The target is a bacterial NERD domain-containing protein.

Target sequence: MNHLEQLVAEWYEFRGYFVRRNVAVGKRSNGGYDCELDVVAFCPTRHHLVHLEPSMDAHTWAVREKRYAKKFEAGRKHIPGLFGAIKLPDVIEQIAVLGFASNTNVKTLAGGRIQTSAELLADITSEIASRRIESAAVPEQYPLLRTIQFAYQHRKGAGW

Starting minibinder: MSELEEFKKKYEERLEKIYGDSPEARKKYKAALEELFDEAEKNGMTPIEVLQSLSPSQVNSPSLKKNLIMYQDVLLAVYAEMQ

Here is the predicted structure of the unmutated complex.
């Protein structure tokens, strides 16, 4: 199980996005698919379409560039056909969510925006920190977000 | 007519458009969400909340995931039409 992918999926669903995971695209006539998209998220009220590729792998930037270029190109080609008959936004925000990135000066990867684990957690915290468990619990279907809410609320008592 | 009742009615109408040549498919897909709509009415849910309850991203069964995607696709089109 990829916990970074699960966390990203929970976060976008919590914010009201419709999320598809592990989307096989480019079906071949002999079977199989050209590529698998990790997370695609659509919010109709925000009119926002996002393609996220979370990774905990520690690859060189050159290897990352090649891997993400394939994923993001496939996303641009095939995501417009997702979500049935609805017209999706023309712009797809493409994000490489990196679990391990030592060089914070690099901001883009294969044409997508880099989001570090720290940046992701900061976004989550900014939304969840004001929610007390006893009055505004994160829904039970989002166990990773619930754990973050719990950890944040008790951080001082736990010595953080 | 409440927004939720309109949403359900338009879902059923859209099934007639999509599966007009298959009464069995229309009946099947109408029945598949009947319990969900009943529960939604009991709990005062909005159409967007019904849509959000269909979460294919959290399902490991390929057949269940495929069905949830199909239901979500149809209902998203209905939701967009109502906006």
């Amino acid at each position: 199980m990829n916990h970074l992918e699960q966390l990203v999926a929970e976060w976008y669903e919590f914010r009201g996005y419709f999320v598809r995971r592990n989307v096989a695209v480019g079906k071949r006539s002999n079977g199989g698919y050209d590529c698998e998209l990790d997370v695609v998220a659509f919010c109709p009220t925000r009119h926002h379409l996002v393609h996220l590729e979370p990774s905990m792998d520690a690859h060189t930037w050159a290897v990352r560039e090649k891997r993400y270029a394939k994923k993001f190109e496939a996303g641009r080609k095939h995501i417009p056909g997702l979500f049935g008959a609805i017209k999706l936004p023309d712009v797809i925000e493409q994000i490489a969510v990196l679990g391990f990135a030592s060089n914070t000066n690099v901001k883009t990867l294969a044409g997508g925006r880099i989001q570090t684990s720290a940046e992701l957690l900061a976004d989550i915290t900014s939304e969840i920190a004001s929610r007390r468990i006893e009055s505004a619990a994160v829904p039970e279907q989002y166990p990773l977000l619930r754990t973050i809410q719990f950890a944040y609320q008790h951080r001082k008592g736990a010595g953080w | 007519m409440s927004e939720l009742e309109e949403f359900k009615k338009k879902y059923e109408e859209r099934l007639e458009k999509i599966y007009g040549d298959s009464p069995e498919a229309r009946k099947k897909y109408k029945a598949a969400l009947e319990e969900l709509f009943d529960e939604a009415e009991k709990n005062g849910m909005t159409p967007i909340e019904v849509l959000q309850s269909l979460s294919p991203s959290q399902v490991n069964s390929p057949s269940l995931k495929k069905n949830l995607i199909m239901y979500q696709d149809v209902l998203l089109a209905v939701y967009a039409e109502m906006q």

All structures and binding outcomes described here are computed, not measured.

## Variant 1: L76A

Bearing L76A, the binder is predicted to bind far less strongly than the starting design, which is the first reference. L76, on binder helix 4, rests against the target's F18, F83 and I86. With alanine there, no reliable complex emerges, probably because a methyl group cannot fill this hydrophobic patch. The edit is dropped.

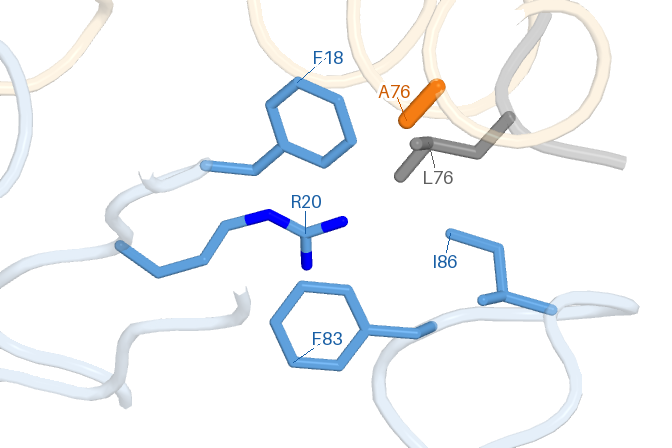
L76A beside target F18, F83 and I86, with the old side chain gray, the new one orange and target residues blue. Here and below, any dashes link polar atoms that lie close in one sampled model; only those that persist from model to model count as bonds in the text.

## Variant 2: I48L, Q52R, P56Q, Q58G

As a result of I48L, Q52R, P56Q and Q58G, much predicted affinity is lost. In the reference, I48 and Q52 on helix 3 lean on target F18, while loop residues P56 and Q58 only graze the target. Losing proline and gaining glycine may loosen the loop, but the variant's placement is too uncertain to single out a cause. The reference stays.

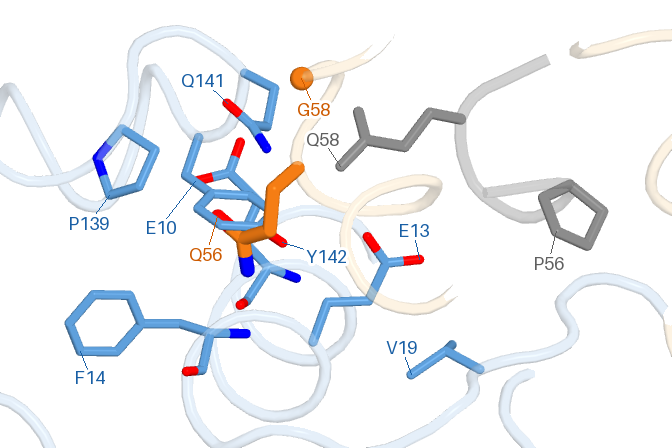
Q58G and P56Q overlaid on the reference pose, near target E13, V19 and Q141.

## Variant 3: Q52R, L68P, M70E, D73N

For this binder, Q52R, L68P, M70E and D73N are predicted to hinder binding severely, and the set is discarded. No dependable pose is found. The edits remove the charge with which D73 pairs with target R20, and replace Q52 beside target F18. L68 and M70 make no steady target contact, but a proline could disrupt helix 4 itself.

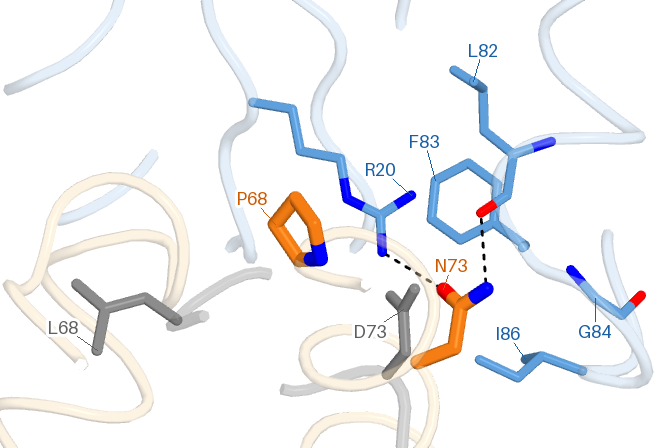
D73N and L68P, with target R20, L82 and F83.

## Variant 4: R14I, S55T, K65Y, Q72R

Following R14I, S55T, K65Y and Q72R, predicted affinity falls far below the reference, which is retained. R14 only brushes the target, but S55, K65 and Q72 hydrogen-bond to target E13, the R21 backbone and R20, respectively. An arginine at 72 might repel R20, though without a credible pose this is conjecture.

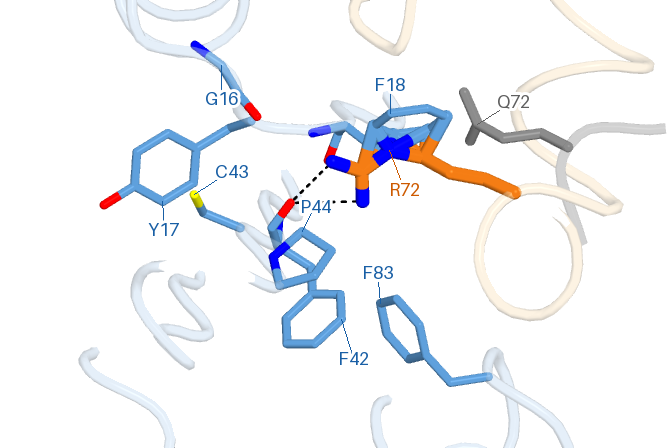
Q72R, with target F18, F42 and F83.

## Variant 5: L51R, I69K, A77T, Y79L

Once L51R, I69K, A77T and Y79L are made, the modelled interaction is badly undermined, and none is kept. In the reference, L51 meets target F18, I69 meets R20, Y79 meets P44, and A77 skims I86. The variant cannot be placed reliably. Positive charges beside a phenyl ring and an arginine are plausible liabilities.

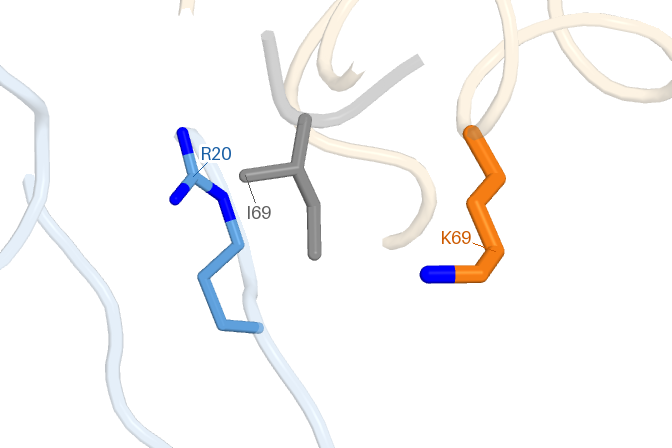
I69K overlaid on the reference pose, beside target R20.

## Variant 6: Q58F, I69N, D73N, A80Q

With Q58F, I69N, D73N and A80Q, predicted affinity improves, and this variant becomes the reference. F58 lays a ring against target Q141 and Y142, where glutamine made little contact. N69 stays against target R20. N73 trades the salt bridge with R20 for a hydrogen bond, adds another to the target's L82 backbone, and contacts F83 and I86. Q80 reaches further than alanine, lying against target I86 and K87 and hydrogen-bonding to the K87 backbone.

The pose shifts: binder S57 gains target Y142 and L76 gains P44, while I48 and Q52 leave F18 and S55 loses its bond to E13. No single edit can take the credit, but D73N, also in variant 3, evidently need not be harmful.

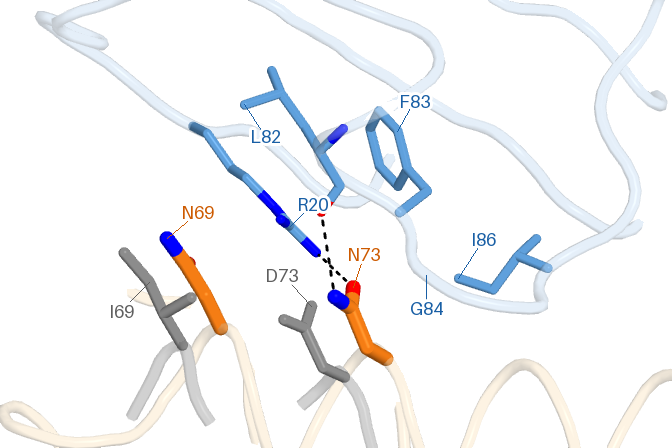
D73N and I69N, with target R20, L82, F83 and I86.

## Variant 7: Q80I

Bearing Q80I, the binder is expected to bind less strongly, so Q80 stays. Isoleucine has no side-chain group to hydrogen-bond with the target's K87 backbone, and it settles against F42 and P44 instead of I86 and K87. The starting contacts of binder I48, Q52 and S55 return, while S57 loses target Y142 and N73 loses I86. This suggests that glutamine helps hold the shifted pose.

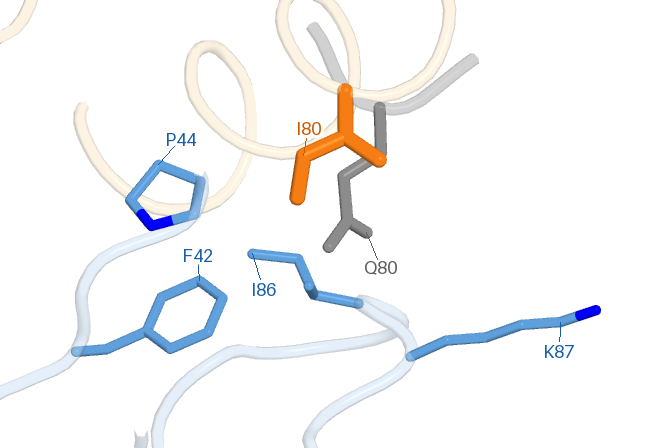
Q80I, with target F42, P44, I86 and K87.

## Variant 8: L76W

As a result of L76W, predicted affinity drops sharply, and leucine is retained. L76 now sits among target F18, P44 and I86, and tryptophan yields no trustworthy complex. Taken with L76A, this implies that the site needs filling but has limited room.

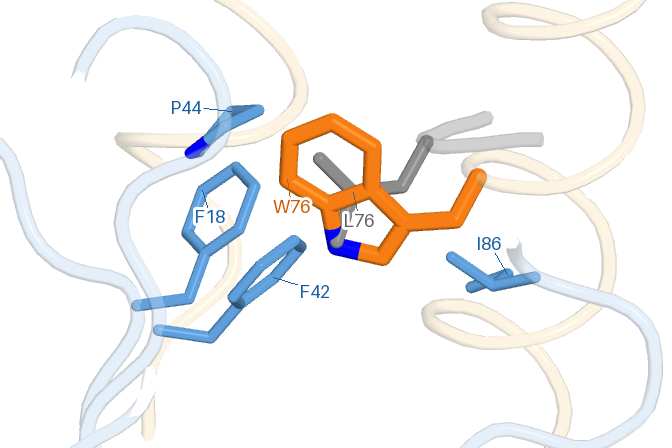
L76W, with target F18, F42, P44 and I86.

## Variant 9: S55L

For this binder, S55L is predicted to help binding, and the variant becomes the reference. Since the pose shifted, loop residue S55 has had only slight contact with target E13 and F18. Leucine presses against both. Binder P56 now also meets E13, and S57 adds a backbone hydrogen bond to it. The larger nonpolar side chain apparently fills a gap and seats the loop more closely.

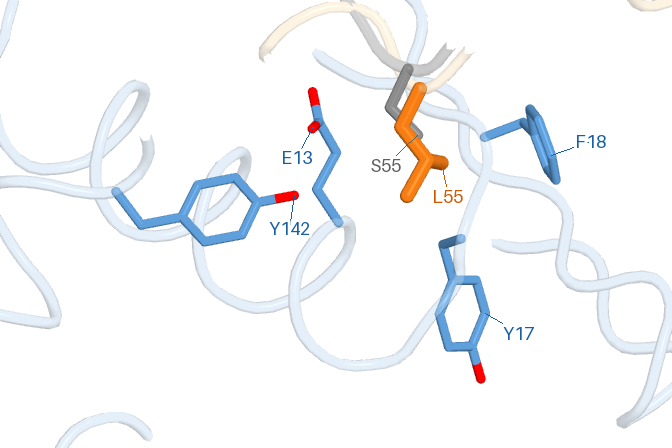
S55L, with target E13, Y17 and F18.

## Variant 10: F58M, N69E, Q72E, N73H

Following F58M, N69E, Q72E and N73H, computed affinity decreases greatly, and the reference stands. Much of the interface survives: M58 keeps target P139, Q141 and Y142, E72 keeps F18, and E69 even adds a salt bridge to R20. H73 still bonds to target R20 but loses the L82 backbone, and binder A77 leaves target A85. These losses may contribute, but the contacts do not fully explain so large a fall.

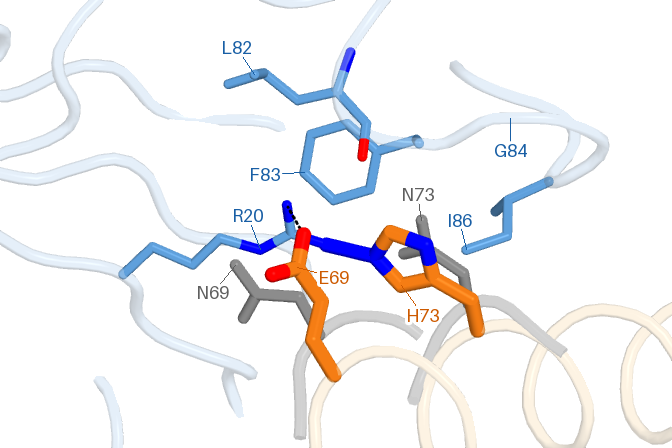
N73H and N69E, with target R20, L82 and F83.

## Variant 11: L54D, P56N, N69I, Q80Y

Once L54D, P56N, N69I and Q80Y are made, the predicted interaction is greatly weakened, and the edits are set aside. In the reference, L54 grazes target F18, P56 meets E13 and N69 meets R20. Tyrosine may be unable to reproduce Q80's bond to the target's K87 backbone, but there is no reliable pose to check this against.

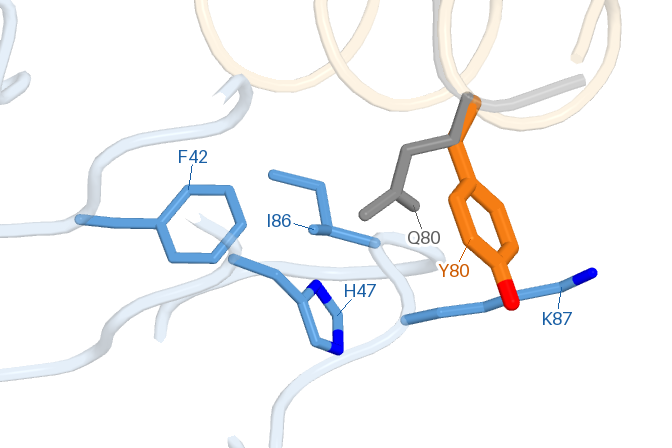
Q80Y overlaid on the reference pose, near target F42, I86 and K87.

## Variant 12: L76V

With L76V, predicted affinity is about maintained, and the reference keeps leucine. Valine holds on to target P44 and I86 and exchanges F18 for F42. Binder S57 picks up target Q141, and A77 picks up I86. A medium-sized branched side chain seems sufficient here, with small adjustments making up for its shorter reach.

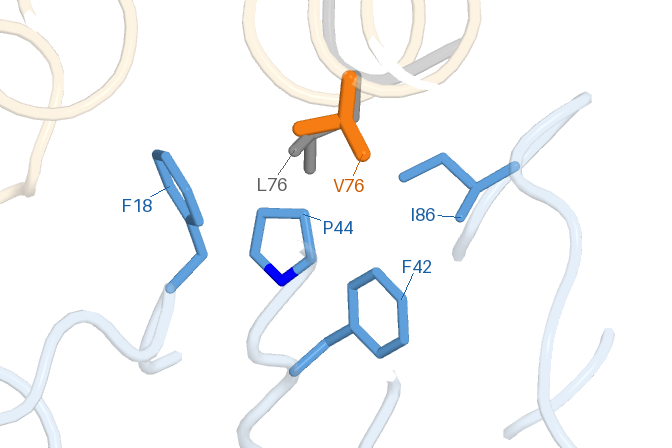
L76V, with target F18, F42, P44 and I86.

## Variant 13: I48T, N73K, Y79W, Q80D

Bearing I48T, N73K, Y79W and Q80D, the binder is predicted to bind much less strongly, and the reference is unchanged. I48 and Y79 had rested on the target's T45 and P44. Lysine at 73 would bring positive charge toward target R20, and aspartate at 80 cannot donate a hydrogen bond as glutamine can. Either could matter, but no convincing complex is obtained.

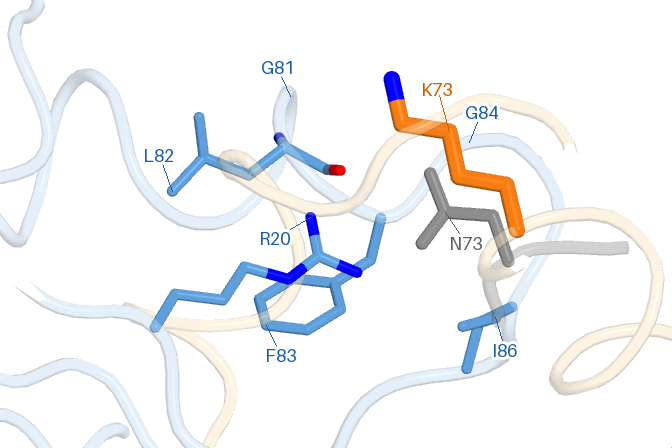
N73K overlaid on the reference pose, near target R20, L82 and F83.

## Variant 14: I48L, L54I, L55I, L76A

As a result of I48L, L54I, L55I and L76A, predicted affinity is largely lost, along with any clear pose, so none is adopted. The isomer swaps reshape side chains near target T45, F18 and E13. L76A was damaging alone in the starting design and may be sufficient here, which leaves the subtler edits unjudged.

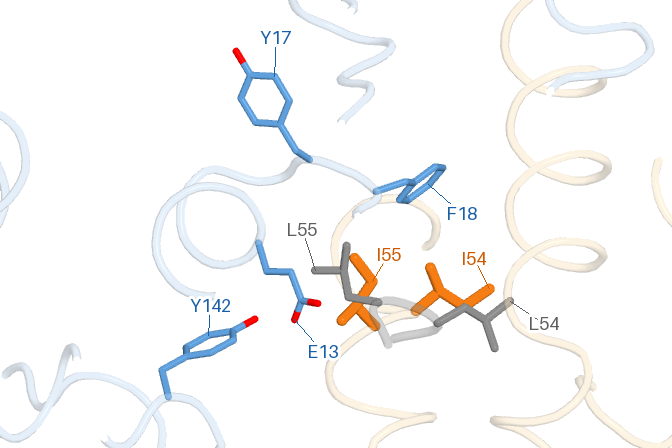
L55I and L54I, with target E13, Y17 and F18.

## Variant 15: A77Q

For this binder, A77Q is predicted to be roughly binding-neutral, and alanine stays. Both residues touch target A85, and the only added contact is between binder L76 and target F42. The longer polar side chain finds no hydrogen-bond partner on the target, suggesting that position 77 has room but gains little from it.

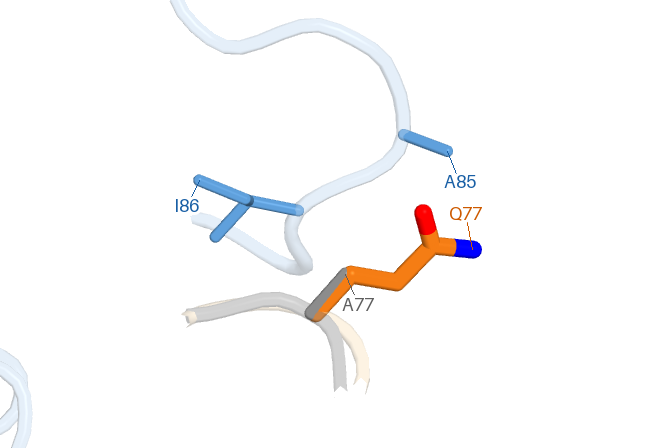
A77Q, with target A85 and I86.

## Variant 16: S57P, N73T, L76F, Y79D

Following S57P, N73T, L76F and Y79D, expected affinity decreases steeply, and the reference holds. Proline lacks the hydroxyl and backbone NH available to S57 for bonding to target E13. Threonine may not span target R20 and L82, phenylalanine may crowd the site at 76, and aspartate removes the ring beside target P44. With the pose unresolved, all remain possibilities.

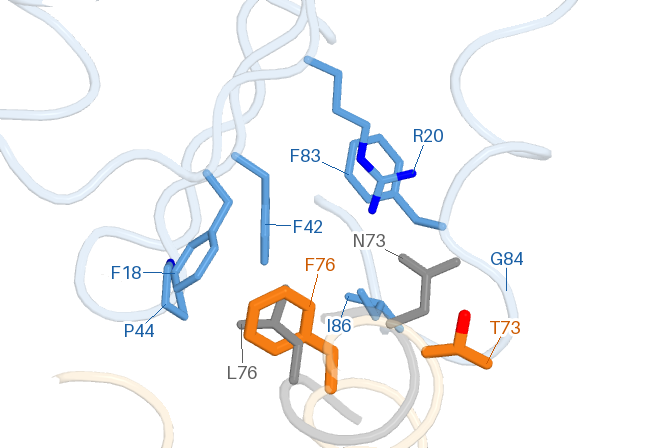
L76F and N73T overlaid on the reference pose, near target F18, R20 and I86.

## Variant 17: R14K, L51I, N69S, L76S

Once R14K, L51I, N69S and L76S are made, the computed interaction is severely undermined, and the set is rejected. R14 is peripheral, whereas L51 and N69 contact target F18 and R20. No firm pose results. A small polar serine in the hydrophobic site at 76 is a likely contributor, given the result with alanine.

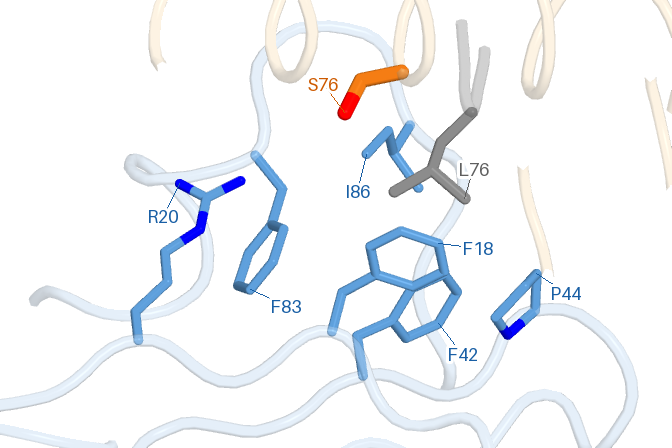
L76S overlaid on the reference pose, near target F18, P44 and I86.

## Variant 18: L55S, F58Y, L64I, N73D

With L55S, F58Y, L64I and N73D, predicted affinity worsens greatly, and the reference stays. S55 hydrogen-bonds to target E13 but gives up leucine's packing, and the E13 contacts of binder P56 and the S57 backbone disappear. Y58 keeps only target Q141, and position 64 still makes no steady contact. D73 restores the salt bridge to target R20 but loses I86 and the L82 backbone. As in variant 10, a new salt bridge does not appear to offset the other changes.

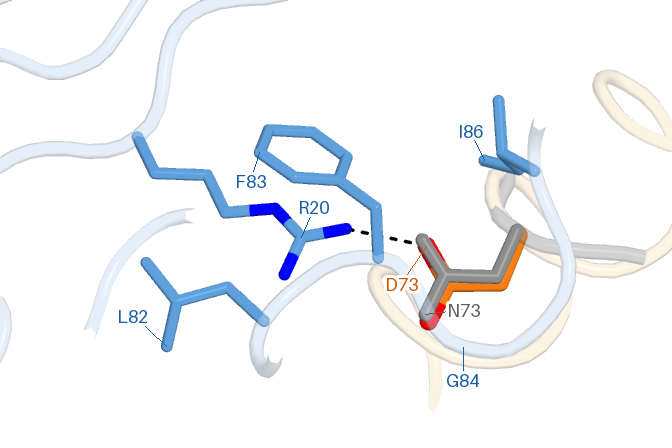
N73D, with target R20, L82, F83 and I86.

## What the target asks of a binder

The best design is variant 9, which carries S55L, Q58F, I69N, D73N and A80Q. It is predicted to bind far better than the starting design, with a confidently modelled interface.

Final sequence: MSELEEFKKKYEERLEKIYGDSPEARKKYKAALEELFDEAEKNGMTPIEVLQSLLPSFVNSPSLKKNLNMYQNVLLAVYQEMQ

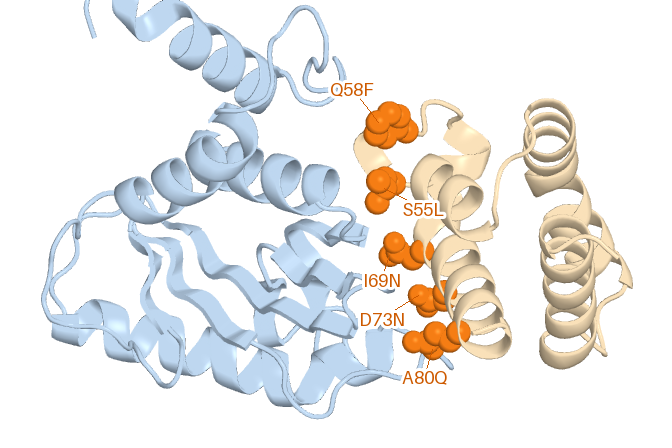
The whole final complex, with the target pale blue, the binder pale orange and the side chains that differ from the start as orange spheres.

On binder helix 4, the predictions favor a medium-sized aliphatic residue at 76, leucine or valine, against target P44 and I86. They favor neutral amides around it: Q80 bonding to the target's K87 backbone, and N73 bridging R20 and the L82 backbone, although N73 is never tested alone. Position 77 accepts alanine or glutamine. Binder N69 covers target R20, L51 and Q72 cover F18, and I48 and Y79 meet T45 and P44, but their individual preferences are unresolved.

In the binder's loop, the predictions favor leucine at 55 against target E13 and F18. The best design pairs it with P56 and S57 at E13, and with F58 against P139, Q141 and Y142.

The edits most clearly disfavored are alanine or tryptophan at 76, isoleucine at 80 and a return to serine at 55. Adding acids to pair with target R20 does not rescue either variant that tries it. Overall, the models favor well-fitted nonpolar packing supported by hydrogen bonds to the target's backbone.